User: The target is a bacterial plasmid maintenance system killer protein: MATESDEASPQGPDQERAPPLYRDKRTARFANGERVREFQAFEEQAKKRLLILSAAVSRQGLMLLPSNRFEALGGDRKGQFSIRINQQWRICFEWPERSPRPFNIEIVDYH

The starting nanobody, numbered sequentially along its chain, is: QVQLQESGGGLVQPGGSLRLSCAASGTTVKYNNMGWYRQAPGKERELVASIMVSGSTLYAESVEGRFTISRDNVKNTLYLQMNSLKPEDTAMYYCRDPNSGSWGQGTQVTVSS

The two are predicted to dock like this:
């Protein structure tokens, strides 16, 4: 149990909560083994790429696999990275240097 | 807290077999992606085999057909069956919960005549 400190002062913002592993419910459901209608046409490609991302120990490992076509994103997605599922669909994620793993992972229709 | 304890390593001759175990606590192997990794002296840690919640597996090309990842959800334990072992399989083997980023202590596998 935390002790009372700084008696009258309210506590400021607490430590930032860990970001979610997956950015959206559809990606999370897919990662948990559910069929997701929007991913049906490329389901096996998506499973393989997601497993590659999940198993990676560093961004550098992702960059060294040419089929990932690793990319740092700009514009509205600045701070994110992507690896490709196919010509249209990607997995987008955040992975700062000090993070032990990626987070906010999302399967995205990238026209 | 996630704790992972590898065991089952040892010295084996080429062509031999070993079964590695990773006993997990603080995480549930059935509901998490899990993986085996290895690090040989002077080399970077590399993926050996991974299993997703769905049961889908991925193997490094160098071990495909020889190694099998599996789990026992009752014992909350991850396994790596290693057959047809070669000297290049010599390494420290680690299990990992990629979602938490936790690693085990490792178990040494040495393949030598």
């Amino acid at each position: 149990m935390a002790t009372e400190s700084d008696e009258a002062s309210p506590q400021g913002p607490d430590q930032e909560r860990a970001p979610p592993l997956y950015r959206d419910k559809r990606t999370a459901r897919f990662a948990n083994g559910e069929r997701v209608r929007e991913f049906q046409a490329f389901e096996e490609q998506a499973k393989k790429r997601l497993l590659i991302l999940s198993a990676a120990v560093s961004r550098q490992g992702l960059m060294l696999l040419p089929s990932n076509r690793f990319e740092a994103l700009g514009g509205d997605r600045k701070g994110q990275f992507s690896i490709r599922i196919n010509q249209q669909w990607r997995i987008c994620f955040e992975w700062p240097e000090r993070s032990p793993r990626p987070f906010n992972i999302e399967i995205v229709d990238y026209h | 807290q996630v704790q992972l304890q590898e065991s089952g390593g040892g010295l084996v001759q080429p062509g031999g077999s070993l079964r590695l175990s990773c006993a997990a606590s603080g995480t549930t192997v059935k509901y998490n992606n899990m993986g085996w990794y290895r690090q040989a002296p002077g080399k970077e840690r590399e993926l050996v085999a991974s299993i997703m919640v769905s049961g889908s597996t991925l193997y490094a090309e160098s071990v495909e057909g020889r190694f099998t990842i599996s789990r026992d959800n009752v014992k909350n334990t991850l396994y790596l069956q290693m057959n047809s072992l070669k000297p290049e399989d010599t390494a420290m083997y680690y299990c990992r919960d990629p979602n938490s980023g936790s690693w085990g202590q490792g178990t040494q596998v040495t393949v030598s005549s």

Reply: Every structure and binding outcome here is a prediction from modeled complexes of the two proteins, not a measurement.

User: The first round is M52L/T57K in CDR2. Binder M52 rests against target L50 and L51, while T57 only grazes L51. What happens?

Reply: The calculation strongly disfavors the pair and finds no reliable pose. One mutation branches a flexible side chain and the other adds a long, charged one, but this round cannot separate their effects.

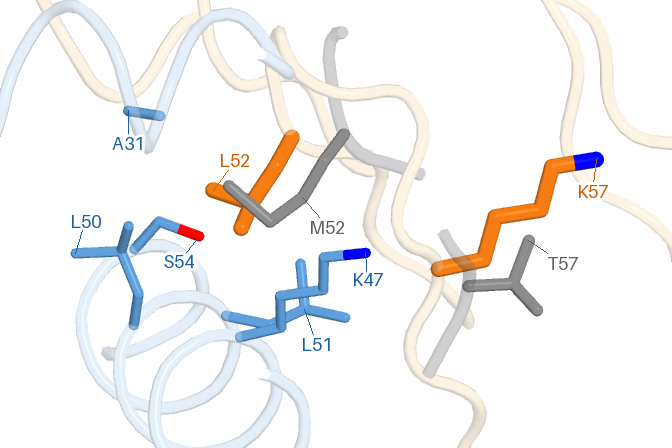
M52L/T57K near target K47, L50 and L51, with old side chains in gray, new ones in orange and target residues in blue. Dashes in these pictures mark polar contacts in a single prediction; the text follows the consensus of the predictions, so the two can differ.

User: What about Y31T/N33I in CDR1? Y31 has no consistent contact, and N33 hydrogen-bonds to target S54.

Reply: This is expected to be a stronger binder and becomes the parent. T31 also lacks a consistent contact, while I33 lies against target L51 and S54. Nonpolar packing may suit this helix better than the hydrogen bond, though neither mutation is tested alone.

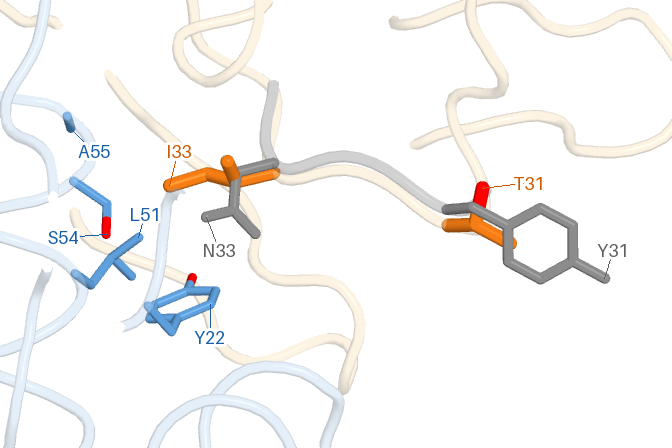
Y31T/N33I with target Y22, L51, S54 and A55.

User: Next is R96E in CDR3. The arginine hydrogen-bonds to the backbone of target A56 and P100.

Reply: It is heavily disfavored by the calculation, with no dependable pose. Glutamate is shorter, oppositely charged and unable to donate hydrogen bonds to backbone carbonyls, which probably explains the loss. The parent stays.

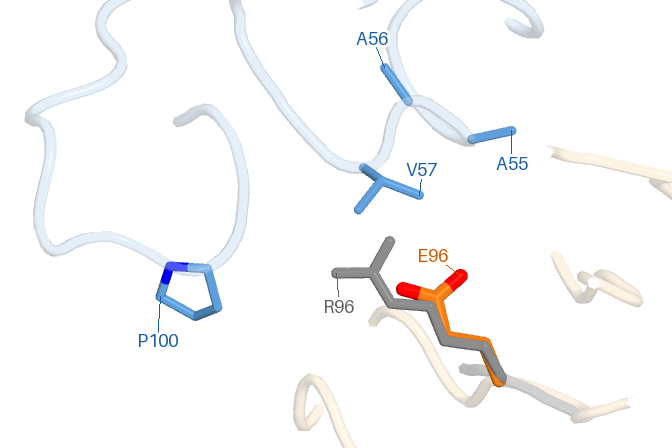
R96E, overlaid on the parent's pose, with target A56, V57 and P100.

User: And S54L in the binder's CDR2, where the serine just brushes target G33?

Reply: A weaker binder is expected, and its placement is uncertain. So faint a contact explains little, though a bulky, nonpolar leucine may fit this loop poorly.

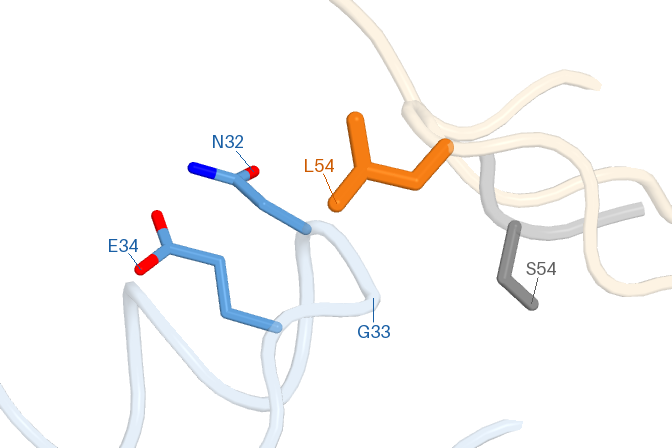
S54L beside target N32, G33 and E34.

User: How does P98N fare? This CDR3 proline makes only glancing contact with target S54 and R101.

Reply: The calculation strongly favors it, making it the new parent. N98 hydrogen-bonds to the backbone of target S54, and binder R96 now leans on target V57. Binder I33, Y37 and V53 lose packing against target L51, A55 and N32, respectively. The new bond may outweigh those losses, and removing proline may also let the loop settle better.

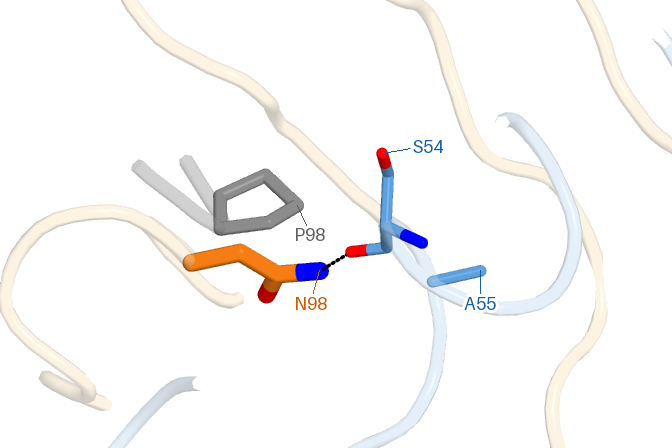
P98N with target S54 and A55.

User: Now S50A/N98D. Binder S50 in CDR2 skims target A55, and N98 has that backbone bond to target S54.

Reply: The pair is expected to be a much weaker binder, with no trustworthy pose. Aspartate lacks asparagine's hydrogen-bond donor, a plausible cause, but losing the serine hydroxyl could also matter. Neither mutation is kept.

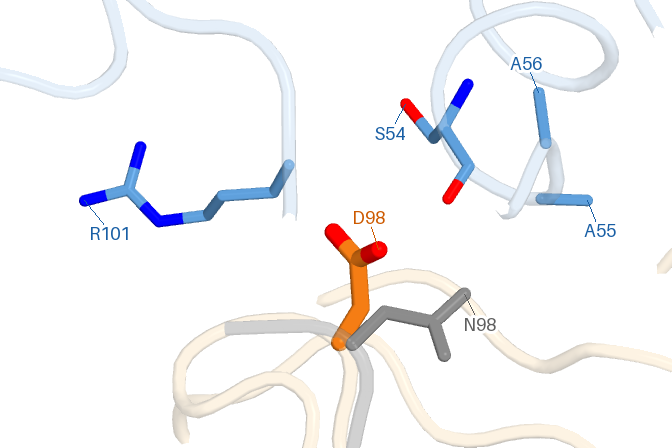
N98D, overlaid on the parent's pose, with target S54, A55, A56 and R101.

User: What does S100F do? This CDR3 serine hardly reaches target P100.

Reply: The calculation is essentially indifferent, so the parent stays. The phenylalanine hardly reaches P100 either, suggesting that its extra surface finds nothing to cover.

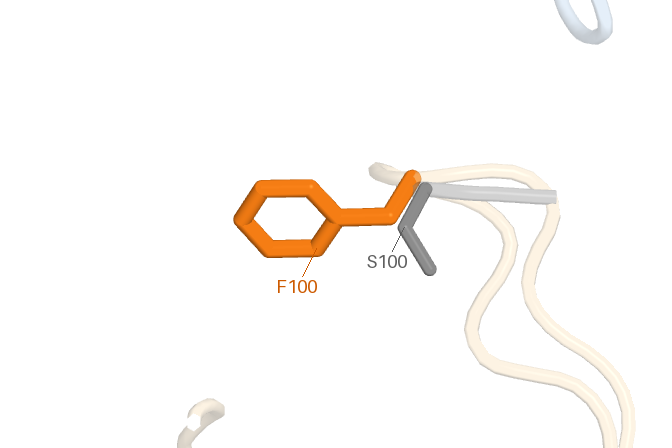
S100F, with no target residue near enough to be drawn.

User: Its neighbor G101 also just grazes target P100. What about G101S?

Reply: It is strongly disfavored by the calculation. Yet S101 presses against P100, and binder M52, V53 and N98 gain packing on target K47, N32 and S54, respectively. The contacts do not explain the result; perhaps CDR3 needs a backbone shape that glycine adopts more easily.

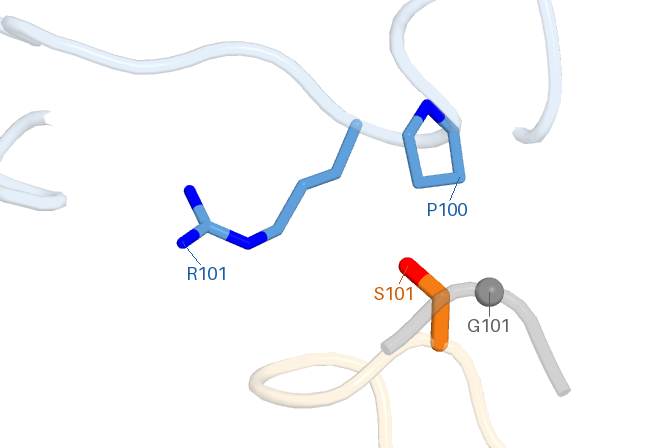
G101S beside target P100 and R101.

User: Then R96S. In this parent, the arginine lies against target V57 and hydrogen-bonds to the backbone of target P100.

Reply: Expect a far weaker binder, without a reliable pose. Since neutral serine fares badly too, glutamate's negative charge is probably not the whole story. The site seems to need arginine's reach and hydrogen-bond donors.

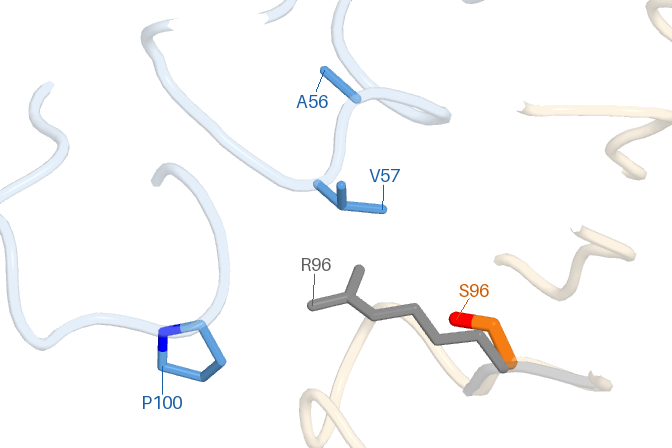
R96S, overlaid on the parent's pose, with target A56, V57 and P100.

User: What about N98F, replacing the asparagine that bonds to the backbone of target S54?

Reply: The calculation favors it, and it becomes the parent. F98 nestles among target L21, S54, R101, P102 and I105, and its backbone hydrogen-bonds to R101. Binder Y37, M52 and V53 gain packing on target A55, K47 and N32, respectively, while R96 loses its contact with V57. Filling this largely nonpolar pocket is probably worth more than asparagine's bond.

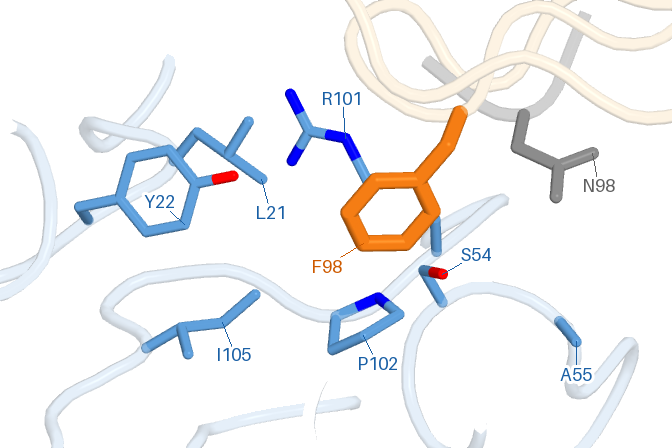
N98F among target L21, S54, R101, P102 and I105.

User: Next is I51F/F98W. Binder I51 in CDR2 scarcely meets target L51, and F98 occupies that pocket.

Reply: This pair is sharply disfavored by the calculation and has no convincing pose. Tryptophan may overfill the pocket, or F51 may disturb the nanobody's own packing. Either could be responsible, and both are dropped.

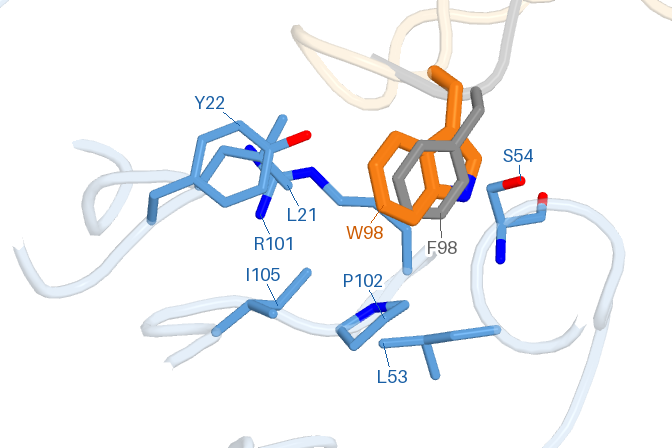
F98W with target L21, Y22, S54, R101, P102 and I105.

User: And T57G? The binder's threonine has only marginal contact with target L51.

Reply: It is expected to be a much weaker binder. The contact remains marginal, so the interface offers no explanation. Threonine's branched side chain suits a beta strand, and glycine may loosen this edge of CDR2.

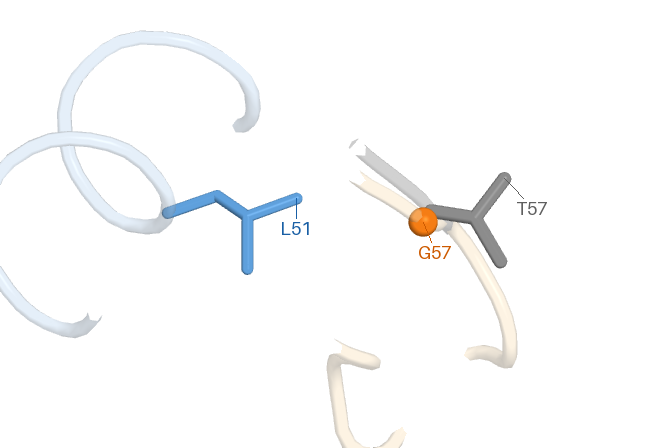
T57G near target L51.

User: How about S50M/V53E? Binder S50 lightly brushes target L51 and A55, and V53 sits against target N32.

Reply: The calculation strongly disfavors them, leaving no credible pose. Methionine could crowd the target helix, or glutamate could put a charge where valine packs. Their contributions cannot be separated, and the parent stays.

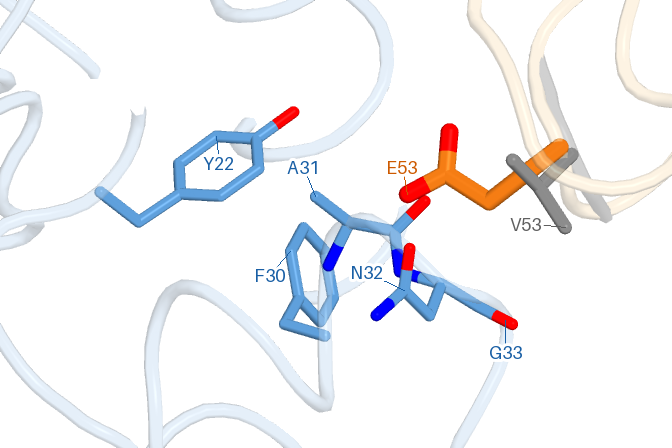
V53E, overlaid on the parent's pose, with target F30, A31, N32 and G33.

User: What does T57V do at the threonine that grazes target L51?

Reply: Predicted binding is about the same, so it is not adopted. Valine grazes L51 too. It keeps threonine's branched shape without the hydroxyl, suggesting that shape is what counts, consistent with the poor results for glycine and the lysine-containing pair.

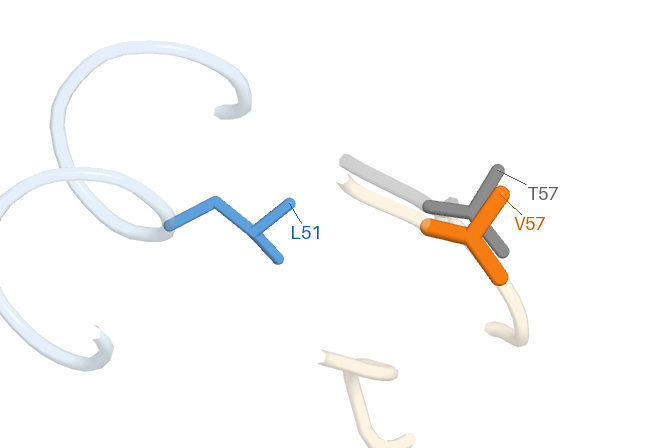
T57V near target L51.

User: Now V53P, at the CDR2 valine resting on target N32.

Reply: A stronger binder is expected, and this becomes the parent. P53 covers both A31 and N32 of the target, although binder M52 loses contact with target L50 and R96 loses its bond to the A56 backbone. The compact ring may fit this helix better while stiffening CDR2.

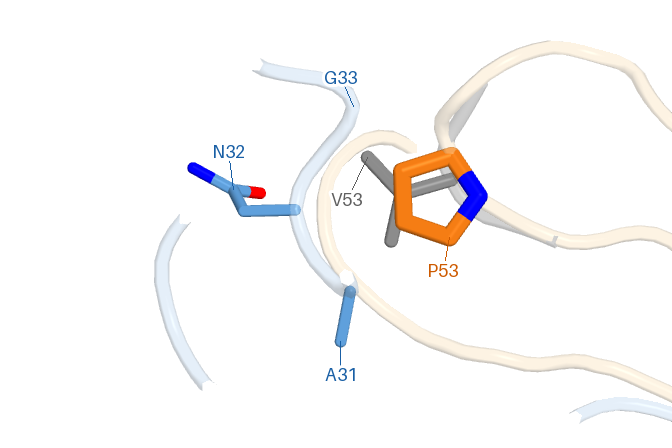
V53P against target A31, N32 and G33.

User: What about M52L alone? The methionine now packs against target K47 and L51.

Reply: The calculation has no real preference, and methionine stays. L52 keeps both contacts and adds target L50, so either nonpolar side chain seems adequate. That casts suspicion on T57K in the first round, although the parent is different now.

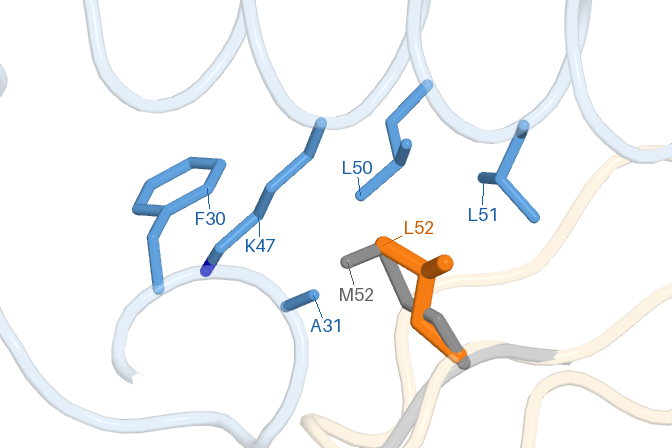
M52L with target K47, L50 and L51.

User: And S100T? The binder's serine now sits just at the edge of target R101.

Reply: Expected binding is essentially unchanged, and the parent stays. Threonine makes the same faint contact. Together with the phenylalanine result, this suggests a tolerant position that contributes little.

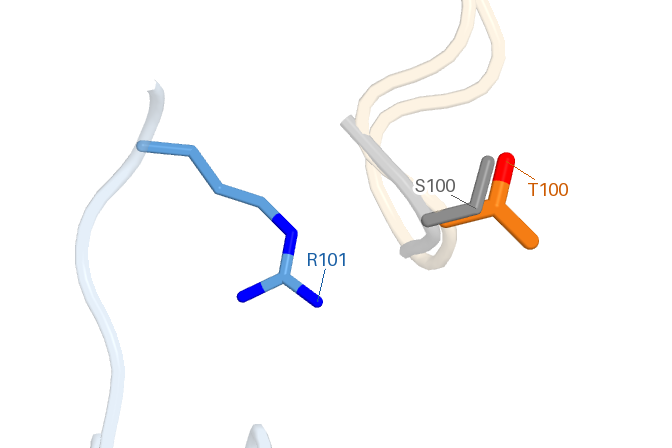
S100T near target R101.

User: Next is I33F/S56L. Binder I33 lies against target L50 and S54, while S56 in CDR2 skims target E44, K47 and L51.

Reply: The calculation rates this about level with the parent, so it is not kept. F33 contacts target A31, L50, L51 and S54, and L56 rests on K47 and L51. Binder R96 gains bonds to the backbone of target S54 and A56, while P53 loses target A31. The added contacts bring no net predicted benefit, perhaps because gains and costs cancel.

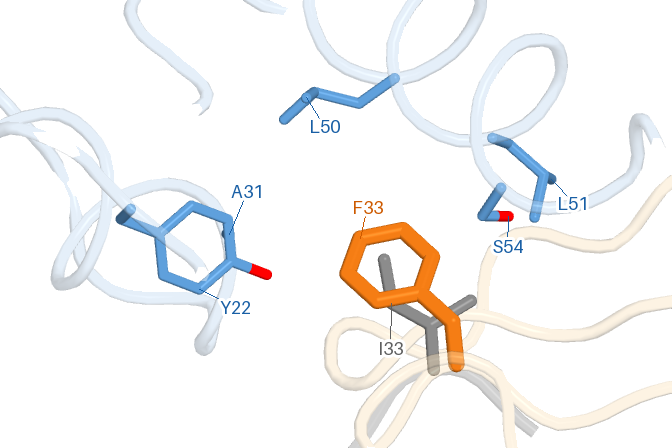
I33F with target A31, L50, L51 and S54.

User: What about F98A? The phenylalanine contacts target L21, S54, R101, P102 and I105, and its backbone bonds to R101.

Reply: It is expected to be a weaker binder. A98 keeps only the S54 contact. Binder S50 gains packing on target L51, and R96 gains bonds to the backbone of target S54 and A56, but these apparently cannot make up for the emptied pocket.

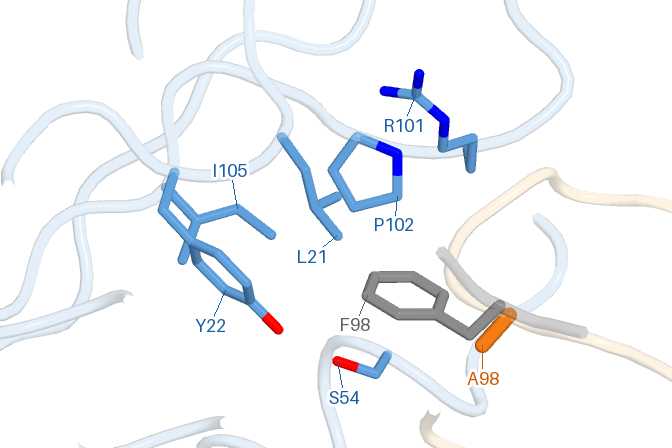
F98A with target L21, S54, R101, P102 and I105.

User: Which design comes out best, and what does this target want?

Reply: The best carries Y31T/N33I/V53P/P98F. It has a confidently modeled interface and is expected to be a much stronger binder than the start: QVQLQESGGGLVQPGGSLRLSCAASGTTVKTNIMGWYRQAPGKERELVASIMPSGSTLYAESVEGRFTISRDNVKNTLYLQMNSLKPEDTAMYYCRDFNSGSWGQGTQVTVSS

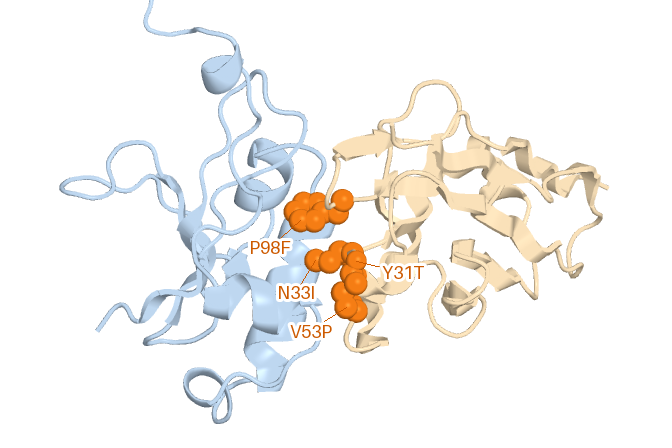
The whole final complex, with the target pale blue, the binder pale orange and side chains that differ from the start as orange spheres.

The predictions favor two anchors in CDR3: phenylalanine at 98, filling the pocket of target L21, S54, R101, P102 and I105, and arginine at 96, reaching the backbone of target P100. Beside them, binder N99 contacts target L21 and bonds through its backbone to R101.

Along the target helix from K47 to A55, they favor nonpolar side chains: isoleucine at binder 33, methionine or leucine at 52, and the unchanged L47 and L58. Binder P53 and T31 meet target N32, with P53 also covering A31. Framework Y37 bonds to the backbone of target S54 and A55, and joins W103 against target V57. The framework residues and N99 are never varied, so their importance is inferred from contacts alone.

Away from the main contacts, the predictions favor keeping binder G101, S54 and a branched threonine or valine at 57, while position 100 is tolerant. They argue against replacing R96 with a short or acidic residue, or shrinking F98 to alanine. Aspartate or tryptophan at 98, glutamate at 53, lysine at 57 and mutations at 50 or 51 are suspect, but appear only in disfavored pairs. Extra contacts alone do not reliably improve predicted binding.